The target is a DUF465 domain-containing protein from an Acidobacteriota bacterium.

Target sequence, possibly a single domain: MDNKYISERVSSIRQEIEELRNLNEKYRAHNEHAVIEKSAHQNRELRLSQIKQELAIMLKGCGLQLPTP

Starting antibody Fv, numbered sequentially along each chain: VH: QVQLQESGAELVRPGASVKLSCKASGYDSIFSGMNWVKQRPGQGLEWIGNIDPINGETNYNQKFKDKATLTVDKSSNTAYIQLSSPTSEDSAVYYCTRAVIFDSYWGQGTTLTVSA VL: DIQLTQSPALMSASPGEKVTMTCSASSSVSYIYWYQQKPRSSPKPWIYLTSNLYSGVPARFSGSGSGTSYSLTISSMEAEDAATYYCQQLKSYPLTFGGGTKLELK

In silico complex, binder last:
């Protein structure tokens, strides 16, 4: 397993997690949402779950602790 | 920064199927549905439908269900609208639009002319 | 389907006049979105969530309303405000627009 590849992927995942969290904060700032915003929010939540799981698998394979959200 | 770039103007004969494209950029937009809006010359705005960029699910305005087919290509972040059996009633500007939270983004519009 | 009816379809105003146009929904919506469109241009997002101005929209614009009755107001007309304004609902499919109010400079 290429250590440079893993390091770059982890950095990319961390950046993506931050961007998704920022968008979710904007979404949660309001009580009522357009139907198209609800759909986009569901897609972001799914993506967030997927990349958190990917990160956990990669860090476990390298003996690193997964950072909490 | 979300940007929507639509394909260039089209001139087609009646019955010749046509496919218009809308390329999106910007991370914020890759999860939001792509909407398509029609505007005939001197007329108002009509929502045609939208497509989810992740799972490809579509919602159509019933008026356009048998006219328009929406697709996406995830690898190029491009959405398409195909118009079947075009007639002069399909001559219009077609916009792609995308909402990200509170921001609304519009393409520049593609003019379709269906010559008799 | 939620039908949006904009009134008036056509109106004129002199510089400095207060302008008010309306958007009525056939059933309750939570929020209305407004767009400004000038000839040969795409619609520009103008007001979101009924009352919030998009970046770059002049402060003389405001939006208000609830339920089925909404309005867009210009406190003091300027020449650049001459345009067609559309309202839109995003509460339920199909997404729908009003028919537009064309505002002309008198």
């Amino acid at each position: 397993m290429d250590n440079k590849y893993i390091s770059e992927r982890v950095s990319s995942i961390r950046q993506e997690i931050e961007e998704l969290r920022n968008l979710n904060e904007k979404y949660r700032a309001h009580n009522e949402h357009a139907v198209i915003e609800k759909s986009a929010h569901q897609n972001r939540e799914l993506r967030l779950s997927q990349i958190k799981q990917e990160l956990a698998i990669m860090l476990k394979g390298c003996g690193l602790q997964l950072p909490t959200p | 920064q979300v940007q929507l770039q639509e394909s260039g103007a089209e001139l087609v004969r009646p019955g010749a199927s046509v496919k218009l494209s809308c390329k999106a950029s910007g991370y914020d937009s890759i999860f939001s549905g792509m909407n398509w809006v029609k505007q005939r010359p001197g007329q108002g705005l009509e929502w045609i439908g939208n497509i989810d960029p992740i799972n490809g699910e579509t919602n159509y305005n019933q008026k356009f269900k048998d006219k328009a087919t929406l697709t996406v290509d995830k690898s190029s972040n491009t959405a398409y609208i195909q118009l079947s059996s075009p007639t002069s009633e399909d001559s219009a500007v077609y916009y792609c639009t995308r909402a990200v939270i509170f921001d609304s983004y519009w393409g520049q519009g593609t003019t379709l002319t269906v010559s008799a | 389907d939620i039908q949006l009816t904009q009134s008036p379809a056509l109106m004129s105003a002199s510089p400095g006049e207060k302008v008010t146009m309306t958007c009525s929904a056939s059933s309750s919506v939570s929020y209305i979105y407004w767009y400004q469109q000038k000839p040969r241009s795409s619609p520009k997002p103008w007001i979101y969530l009924t009352s919030n101005l998009y970046s770059g929209v002049p402060a003389r614009f405001s939006g208000s309303g609830s339920g089925t009755s909404y309005s867009l107001t210009i406190s003091s007309m300027e020449a650049e405000d001459a345009a067609t304004y559309y309202c839109q609902q995003l509460k339920s499919y199909p997404l729908t627009f009003g028919g537009g109010t064309k505002l002309e400079l008198k």

All structures and binding effects here are a model's predictions, not measurements.

Problem: In the first round, are heavy-chain p.Phe31Leu and light-chain p.Ser30Asn and p.Leu90Thr likely to make the starting design stickier toward the target?

Solution: No, binding is likely unchanged, so the start remains the working design. In CDR-H1, Leu31 keeps phenylalanine's contacts with target Asn43, Arg44 and Arg47 but loses Leu20. Light-chain Asn30 still hydrogen-bonds to target Glu32. Thr90 retains the backbone hydrogen bond to target Val35, which needs no particular side chain.

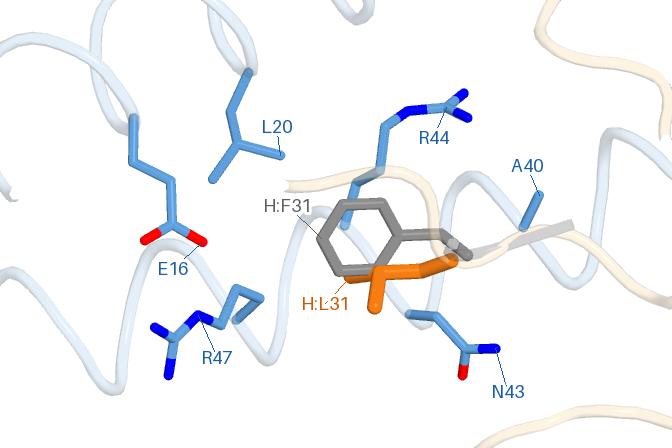
Heavy-chain p.Phe31Leu near target Leu20, Asn43, Arg44 and Arg47, with the old side chain gray, the new one orange and target residues blue. Here and below, any dashes link polar atoms that lie close in one sampled model; the discussion ignores those that don't recur across predictions.

Problem: Claim: heavy-chain p.Ser32Gly with light-chain p.Leu49Val and p.Tyr93Ile gives a better predicted binder than the working design. Agree or disagree?

Solution: Disagree; it is predicted to bind worse and is dropped. Ser32 only grazed target Ala40, while Leu49 lay against target His30 and Tyr93 against Val35 and Ile36. Each replacement is smaller and may cover less surface, but no reliable pose emerges to check this.

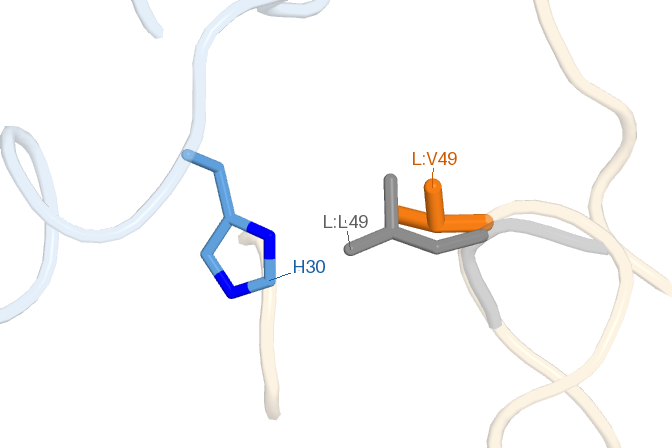
Light-chain p.Leu49Val beside target His30, overlaid on the working design's pose.

Problem: For heavy-chain p.Gly33Pro, p.Ile54Val and p.Ser104Asp together, which way, if any, does predicted binding move?

Solution: Upward: predicted binding improves, and all three enter the working design. Gly33 had no lasting contact, whereas Pro33 rests on target Ile36 and Ser39. Its ring adds nonpolar surface and may stiffen CDR-H1. Val54 meets target Asn43 as isoleucine did, and position 104 stays off the target. Proline is a plausible contributor, though not tested alone.

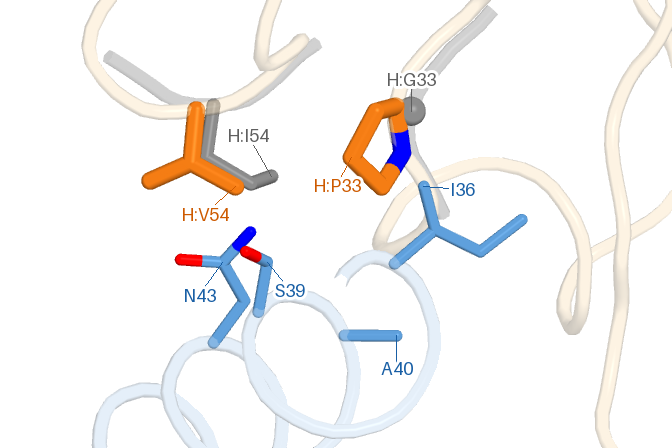
Heavy-chain p.Gly33Pro and p.Ile54Val with target Ile36, Ser39, Ala40 and Asn43.

Problem: Is heavy-chain p.Ser32Val likely to make the binder stickier?

Solution: Yes, likely stickier, and it is kept. Where serine skimmed target Ala40, valine packs against it, presumably because a small nonpolar side chain suits alanine's methyl group. Elsewhere, heavy-chain Tyr27 gains target Leu23 and Ile101 gains Glu37, while Phe102 leaves His30.

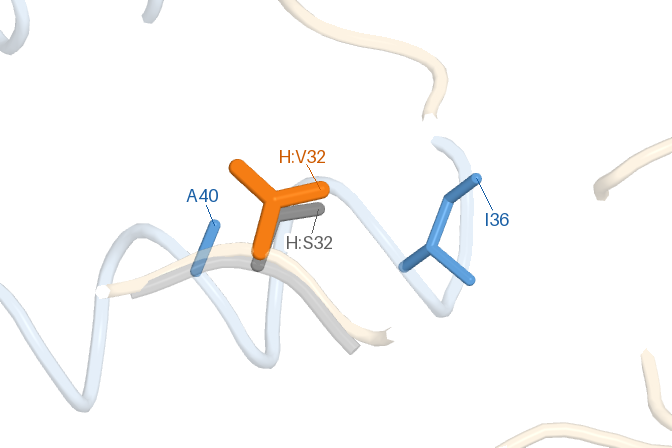
Heavy-chain p.Ser32Val beside target Ile36 and Ala40.

Problem: Claim: heavy-chain p.Phe31Leu, p.Val32His and p.Pro33Ala improve predicted binding. Agree or disagree?

Solution: Disagree; predicted binding is worse, so the working design stands. His32 keeps target Ala40 and adds a hydrogen bond to Arg44, but Leu31 misses target Leu20, and Ala33 gives up proline's contacts with Ile36 and Ser39. Heavy-chain Tyr27 also loses target Leu20 and its hydrogen bond to Glu16. The lost packing in CDR-H1 may outweigh the polar gains.

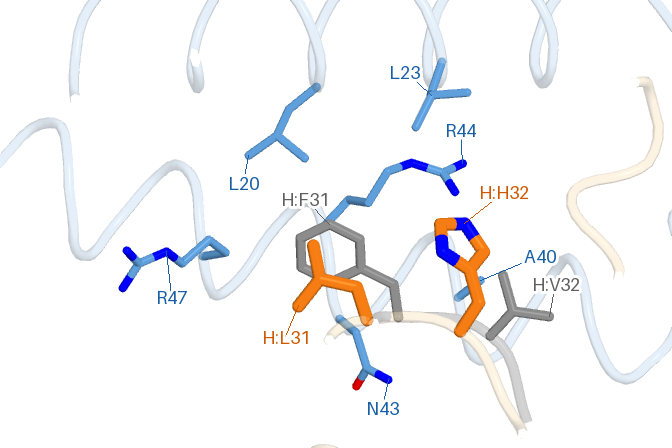
Heavy-chain p.Phe31Leu and p.Val32His among target Leu20, Ala40, Asn43, Arg44 and Arg47.

Problem: For heavy-chain p.Asp28Glu, p.Val54Arg and p.Ile101Val with light-chain p.Tyr31Arg, indicate the direction of any predicted change.

Solution: No directional change is predicted, and none is kept. Light-chain Arg31 forms a salt bridge with target Glu37, heavy-chain Arg54 hydrogen-bonds to target Asn43, and Val101 keeps isoleucine's contacts. However, Glu28 lacks the salt bridge Asp28 made with target Arg44, and heavy-chain Val32 leaves Ala40. Gains and losses may cancel.

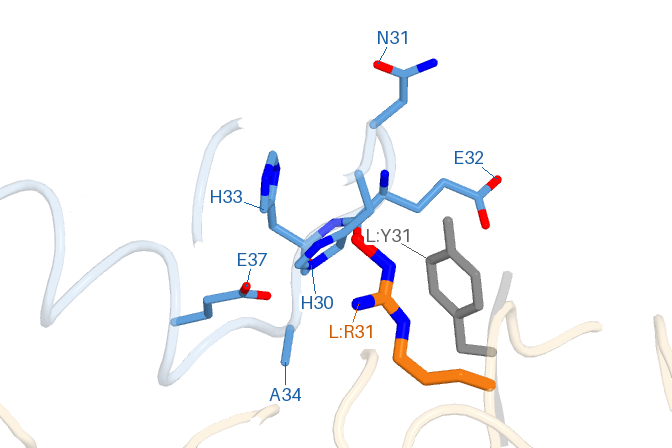
Light-chain p.Tyr31Arg near target Glu32, His33 and Glu37.

Problem: Are heavy-chain p.Asn50Leu and light-chain p.Ser30Leu and p.Leu90Ile likely to make the binder stickier?

Solution: No, likely far less sticky, and the variant is discarded. Asn50 only brushed target Ile36. Leucine cannot supply Ser30's hydrogen bond to target Glu32, and isoleucine branches close to the backbone that pairs with target Val35. Yet similarly branched threonine was tolerated there, and without a dependable pose the cause stays unclear.

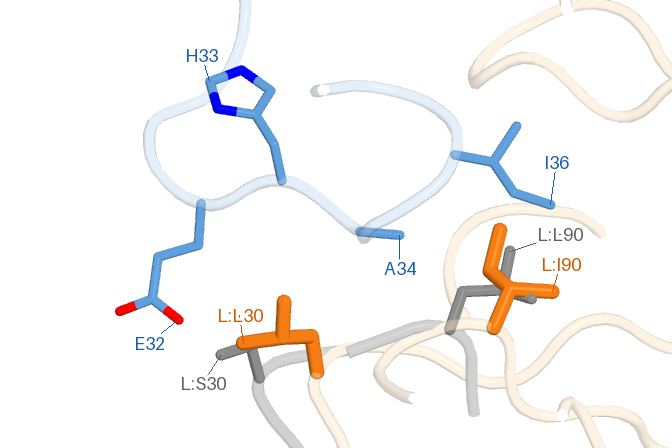
Light-chain p.Leu90Ile and p.Ser30Leu near target Glu32, His33, Ala34 and Ile36.

Problem: Claim: heavy-chain p.Val54Asn with light-chain p.Leu90Phe and p.Tyr93Pro gives a better predicted binder. Agree or disagree?

Solution: Disagree; it is predicted to bind far worse and is set aside. Val54 met target Asn43, while CDR-L3 held target Ala34 and Val35 through Leu90 and Tyr93. A bulky phenylalanine and a backbone-constraining proline could distort that loop, but the model cannot place this variant with confidence.

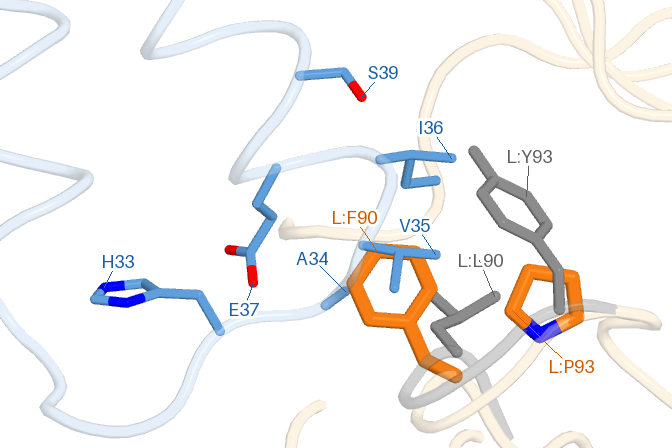
Light-chain p.Leu90Phe and p.Tyr93Pro near target Ala34, Val35 and Ile36, overlaid on the working design's pose.

Problem: For heavy-chain p.Asn50Trp with light-chain p.Ser30Gly, p.Tyr31Phe and p.Leu95Val, which way, if any, does predicted binding move?

Solution: Downward: predicted binding deteriorates, and nothing is carried forward. Trp50 packs against target Ile36 and Ser39, Val95 against Ile36, and light-chain Phe31 extends to target His33 and Ala34. But Gly30 loses the hydrogen bond to target Glu32, the pose shifts, and heavy-chain Tyr27 leaves target Glu16 and Leu20. Added bulk may displace the binder from its existing contacts.

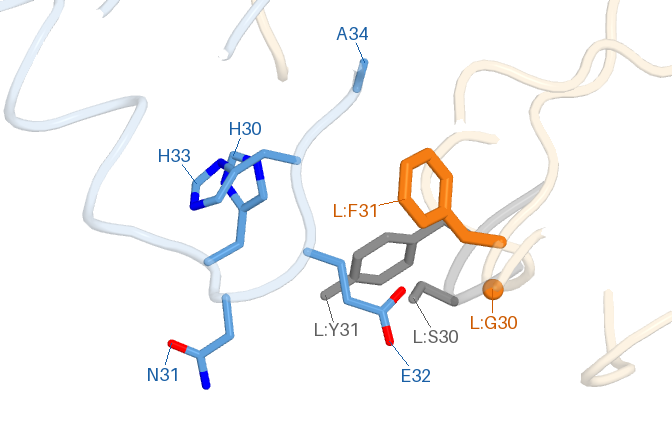
Light-chain p.Tyr31Phe and p.Ser30Gly beside target Glu32, His33 and Ala34.

Problem: Are heavy-chain p.Phe31Gln and p.Phe102Tyr with light-chain p.Tyr31Gly and p.Tyr93Val likely to make the binder stickier?

Solution: No, likely far less sticky, with no trustworthy pose, so the working design stands. The variant removes the rings lying against target Leu20, Arg44 and Arg47 (heavy-chain Phe31), Glu32 (light-chain Tyr31) and Val35 (Tyr93). That lost surface may matter more than adding a hydroxyl to Phe102, beside target Lys26.

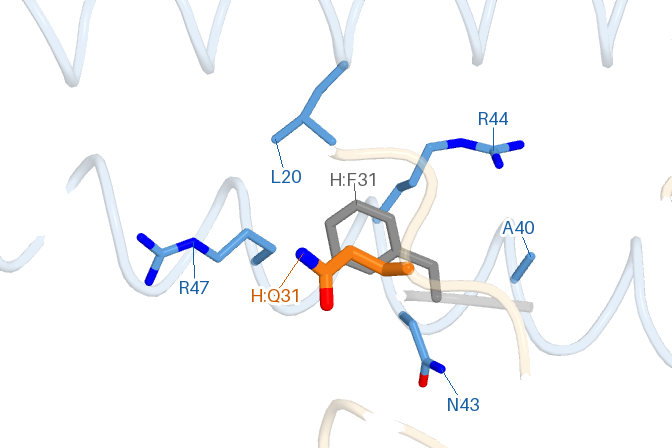
Heavy-chain p.Phe31Gln among target Leu20, Asn43, Arg44 and Arg47.

Problem: Claim: heavy-chain p.Ile101Tyr and p.Phe102Tyr with light-chain p.Leu49Phe and p.Leu90Asn improve predicted binding. Agree or disagree?

Solution: Agree, it is predicted to bind better, and all four join the working design. In CDR-H3, Tyr101 keeps target His30 and adds hydrogen bonds, to the backbone of Lys26 and from its own backbone to Glu37. Tyr102 keeps target Lys26, reaches Leu23 and hydrogen-bonds to Arg44. Phe49 covers target Glu32 as well as His30, and Asn90 preserves the backbone bond to Val35. Tyrosine's ring and hydroxyl seem suited to this partly polar surface, though no single mutation can be credited.

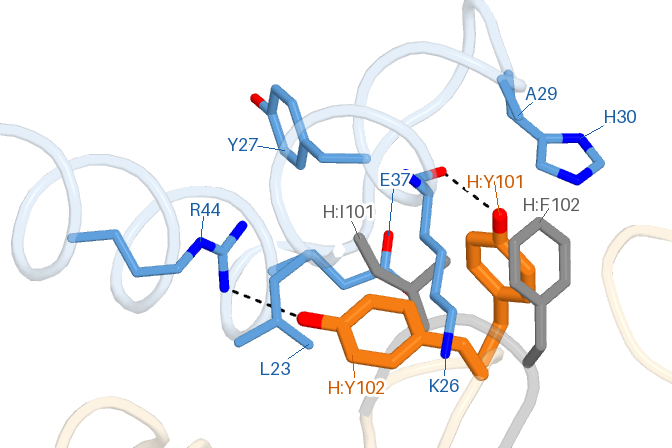
Heavy-chain p.Ile101Tyr and p.Phe102Tyr with target Leu23, Lys26, His30, Glu37 and Arg44.

Problem: For light-chain p.Ser30Lys, indicate the direction of any predicted change.

Solution: No directional change is predicted, so serine stays. Ser30 now only grazes target Glu32. Lysine lies against that glutamate but forms no salt bridge, suggesting that merely bringing opposite charges close adds little.

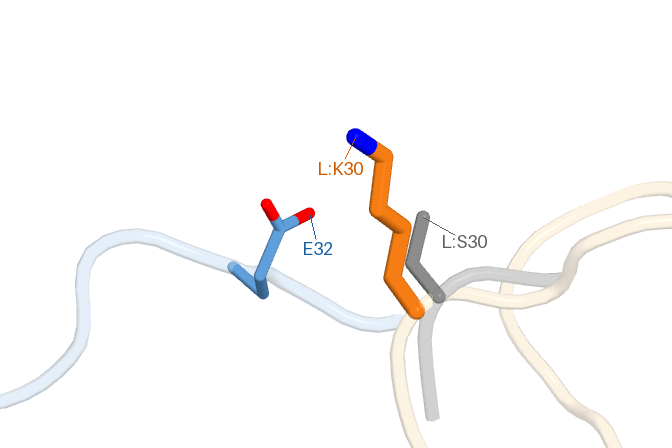
Light-chain p.Ser30Lys beside target Glu32.

Problem: Are heavy-chain p.Tyr27Phe and light-chain p.Tyr31Phe, p.Tyr48Glu and p.Asn52Leu likely to make the binder stickier?

Solution: No, likely less sticky, and they are dropped. Both phenylalanines keep the packing but lose a hydrogen bond: heavy-chain 27 to target Glu16, and light-chain 31 to the backbone of target Ala34. Framework Glu48 loses a faint contact with target His30, which position 52 still just brushes. Heavy-chain Tyr101 also loses its bond to target Lys26. The missing hydroxyls are plausible causes, though not isolated.

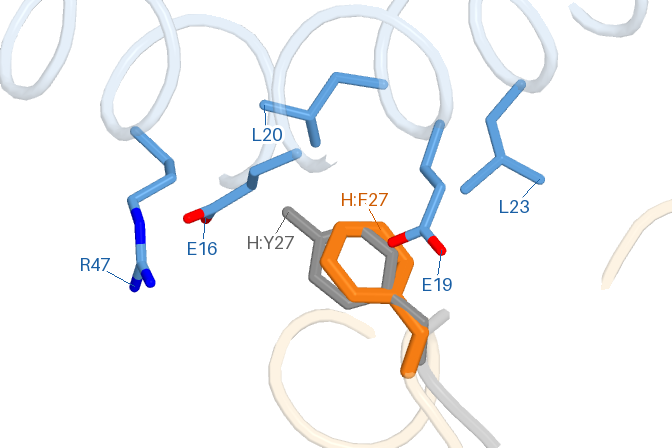
Heavy-chain p.Tyr27Phe with target Glu16, Glu19, Leu20 and Leu23.

Problem: Claim: heavy-chain p.Phe31His gives a better predicted binder. Agree or disagree?

Solution: Disagree; it is predicted to bind far worse, and phenylalanine stays. His31 retains target Arg44, Arg47 and the backbone bond to Asn43, but no longer packs on Leu20 or Asn43. Heavy-chain Tyr27 and Asp28 lose target Leu23, and Asp28's salt bridge to Arg44 breaks. Leucine also missed Leu20 without a clear penalty in the first round, so histidine's polarity may be the greater problem.

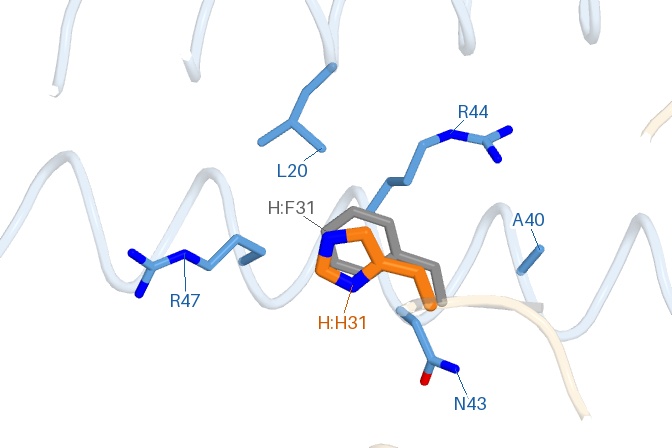
Heavy-chain p.Phe31His among target Leu20, Asn43, Arg44 and Arg47.

Problem: For heavy-chain p.Val100Phe, which way, if any, does predicted binding move?

Solution: Downward: predicted binding deteriorates, so valine stays. Both side chains meet target Glu37, but with phenylalanine, neighboring Tyr101 loses its backbone hydrogen bond to Glu37 and Tyr102 its bond to target Arg44. The larger ring probably nudges CDR-H3 out of position.

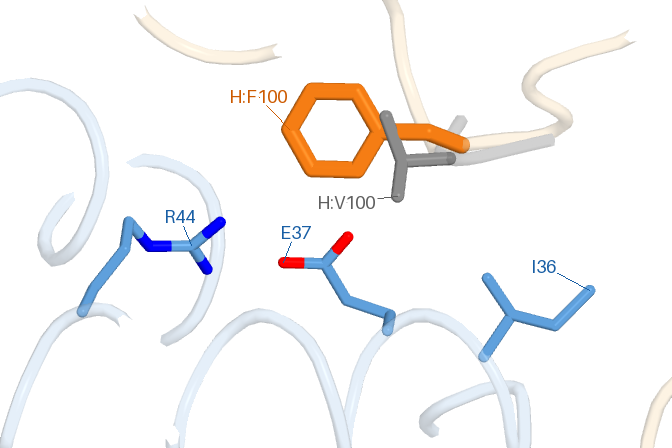
Heavy-chain p.Val100Phe near target Ile36, Glu37 and Arg44.

The best design overall comes from round eleven and is predicted to bind far better than the start, with moderate confidence in its interface. It carries heavy-chain p.Ser32Val, p.Gly33Pro, p.Ile54Val, p.Ile101Tyr, p.Phe102Tyr and p.Ser104Asp, and light-chain p.Leu49Phe and p.Leu90Asn.

Final sequence: VH: QVQLQESGAELVRPGASVKLSCKASGYDSIFVPMNWVKQRPGQGLEWIGNIDPVNGETNYNQKFKDKATLTVDKSSNTAYIQLSSPTSEDSAVYYCTRAVYYDDYWGQGTTLTVSA VL: DIQLTQSPALMSASPGEKVTMTCSASSSVSYIYWYQQKPRSSPKPWIYFTSNLYSGVPARFSGSGSGTSYSLTISSMEAEDAATYYCQQNKSYPLTFGGGTKLELK

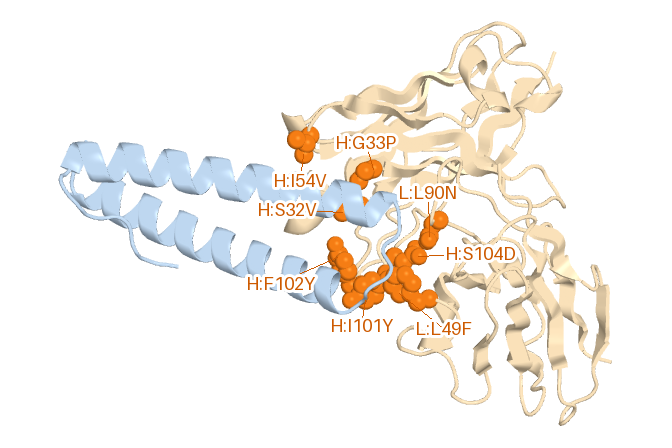
The final complex, with the target pale blue, the binder pale orange and side chains that differ from the start as orange spheres.

Against the target's helices, the predictions favor heavy-chain phenylalanine at 31, between target Leu20, Arg44 and Arg47, followed by compact nonpolar valine and proline against target Ala40, Ile36 and Ser39. They also favor tyrosines at heavy-chain 27, 101 and 102, which combine packing with hydrogen bonds to target Glu16, Lys26 and Arg44, and retain Asp28 opposite Arg44.

Around target His30 to Val35, the favored design has light-chain rings at 31, 49 and 93, a salt bridge from Lys91 to target Glu32, and a backbone bond from position 90 to target Val35, though these were never tested singly. The clearest things to avoid are histidine at heavy-chain 31 and a bulky ring at heavy-chain 100. More tentatively, the predictions discourage replacing light-chain Tyr93 or removing tyrosine hydroxyls that bond to the target.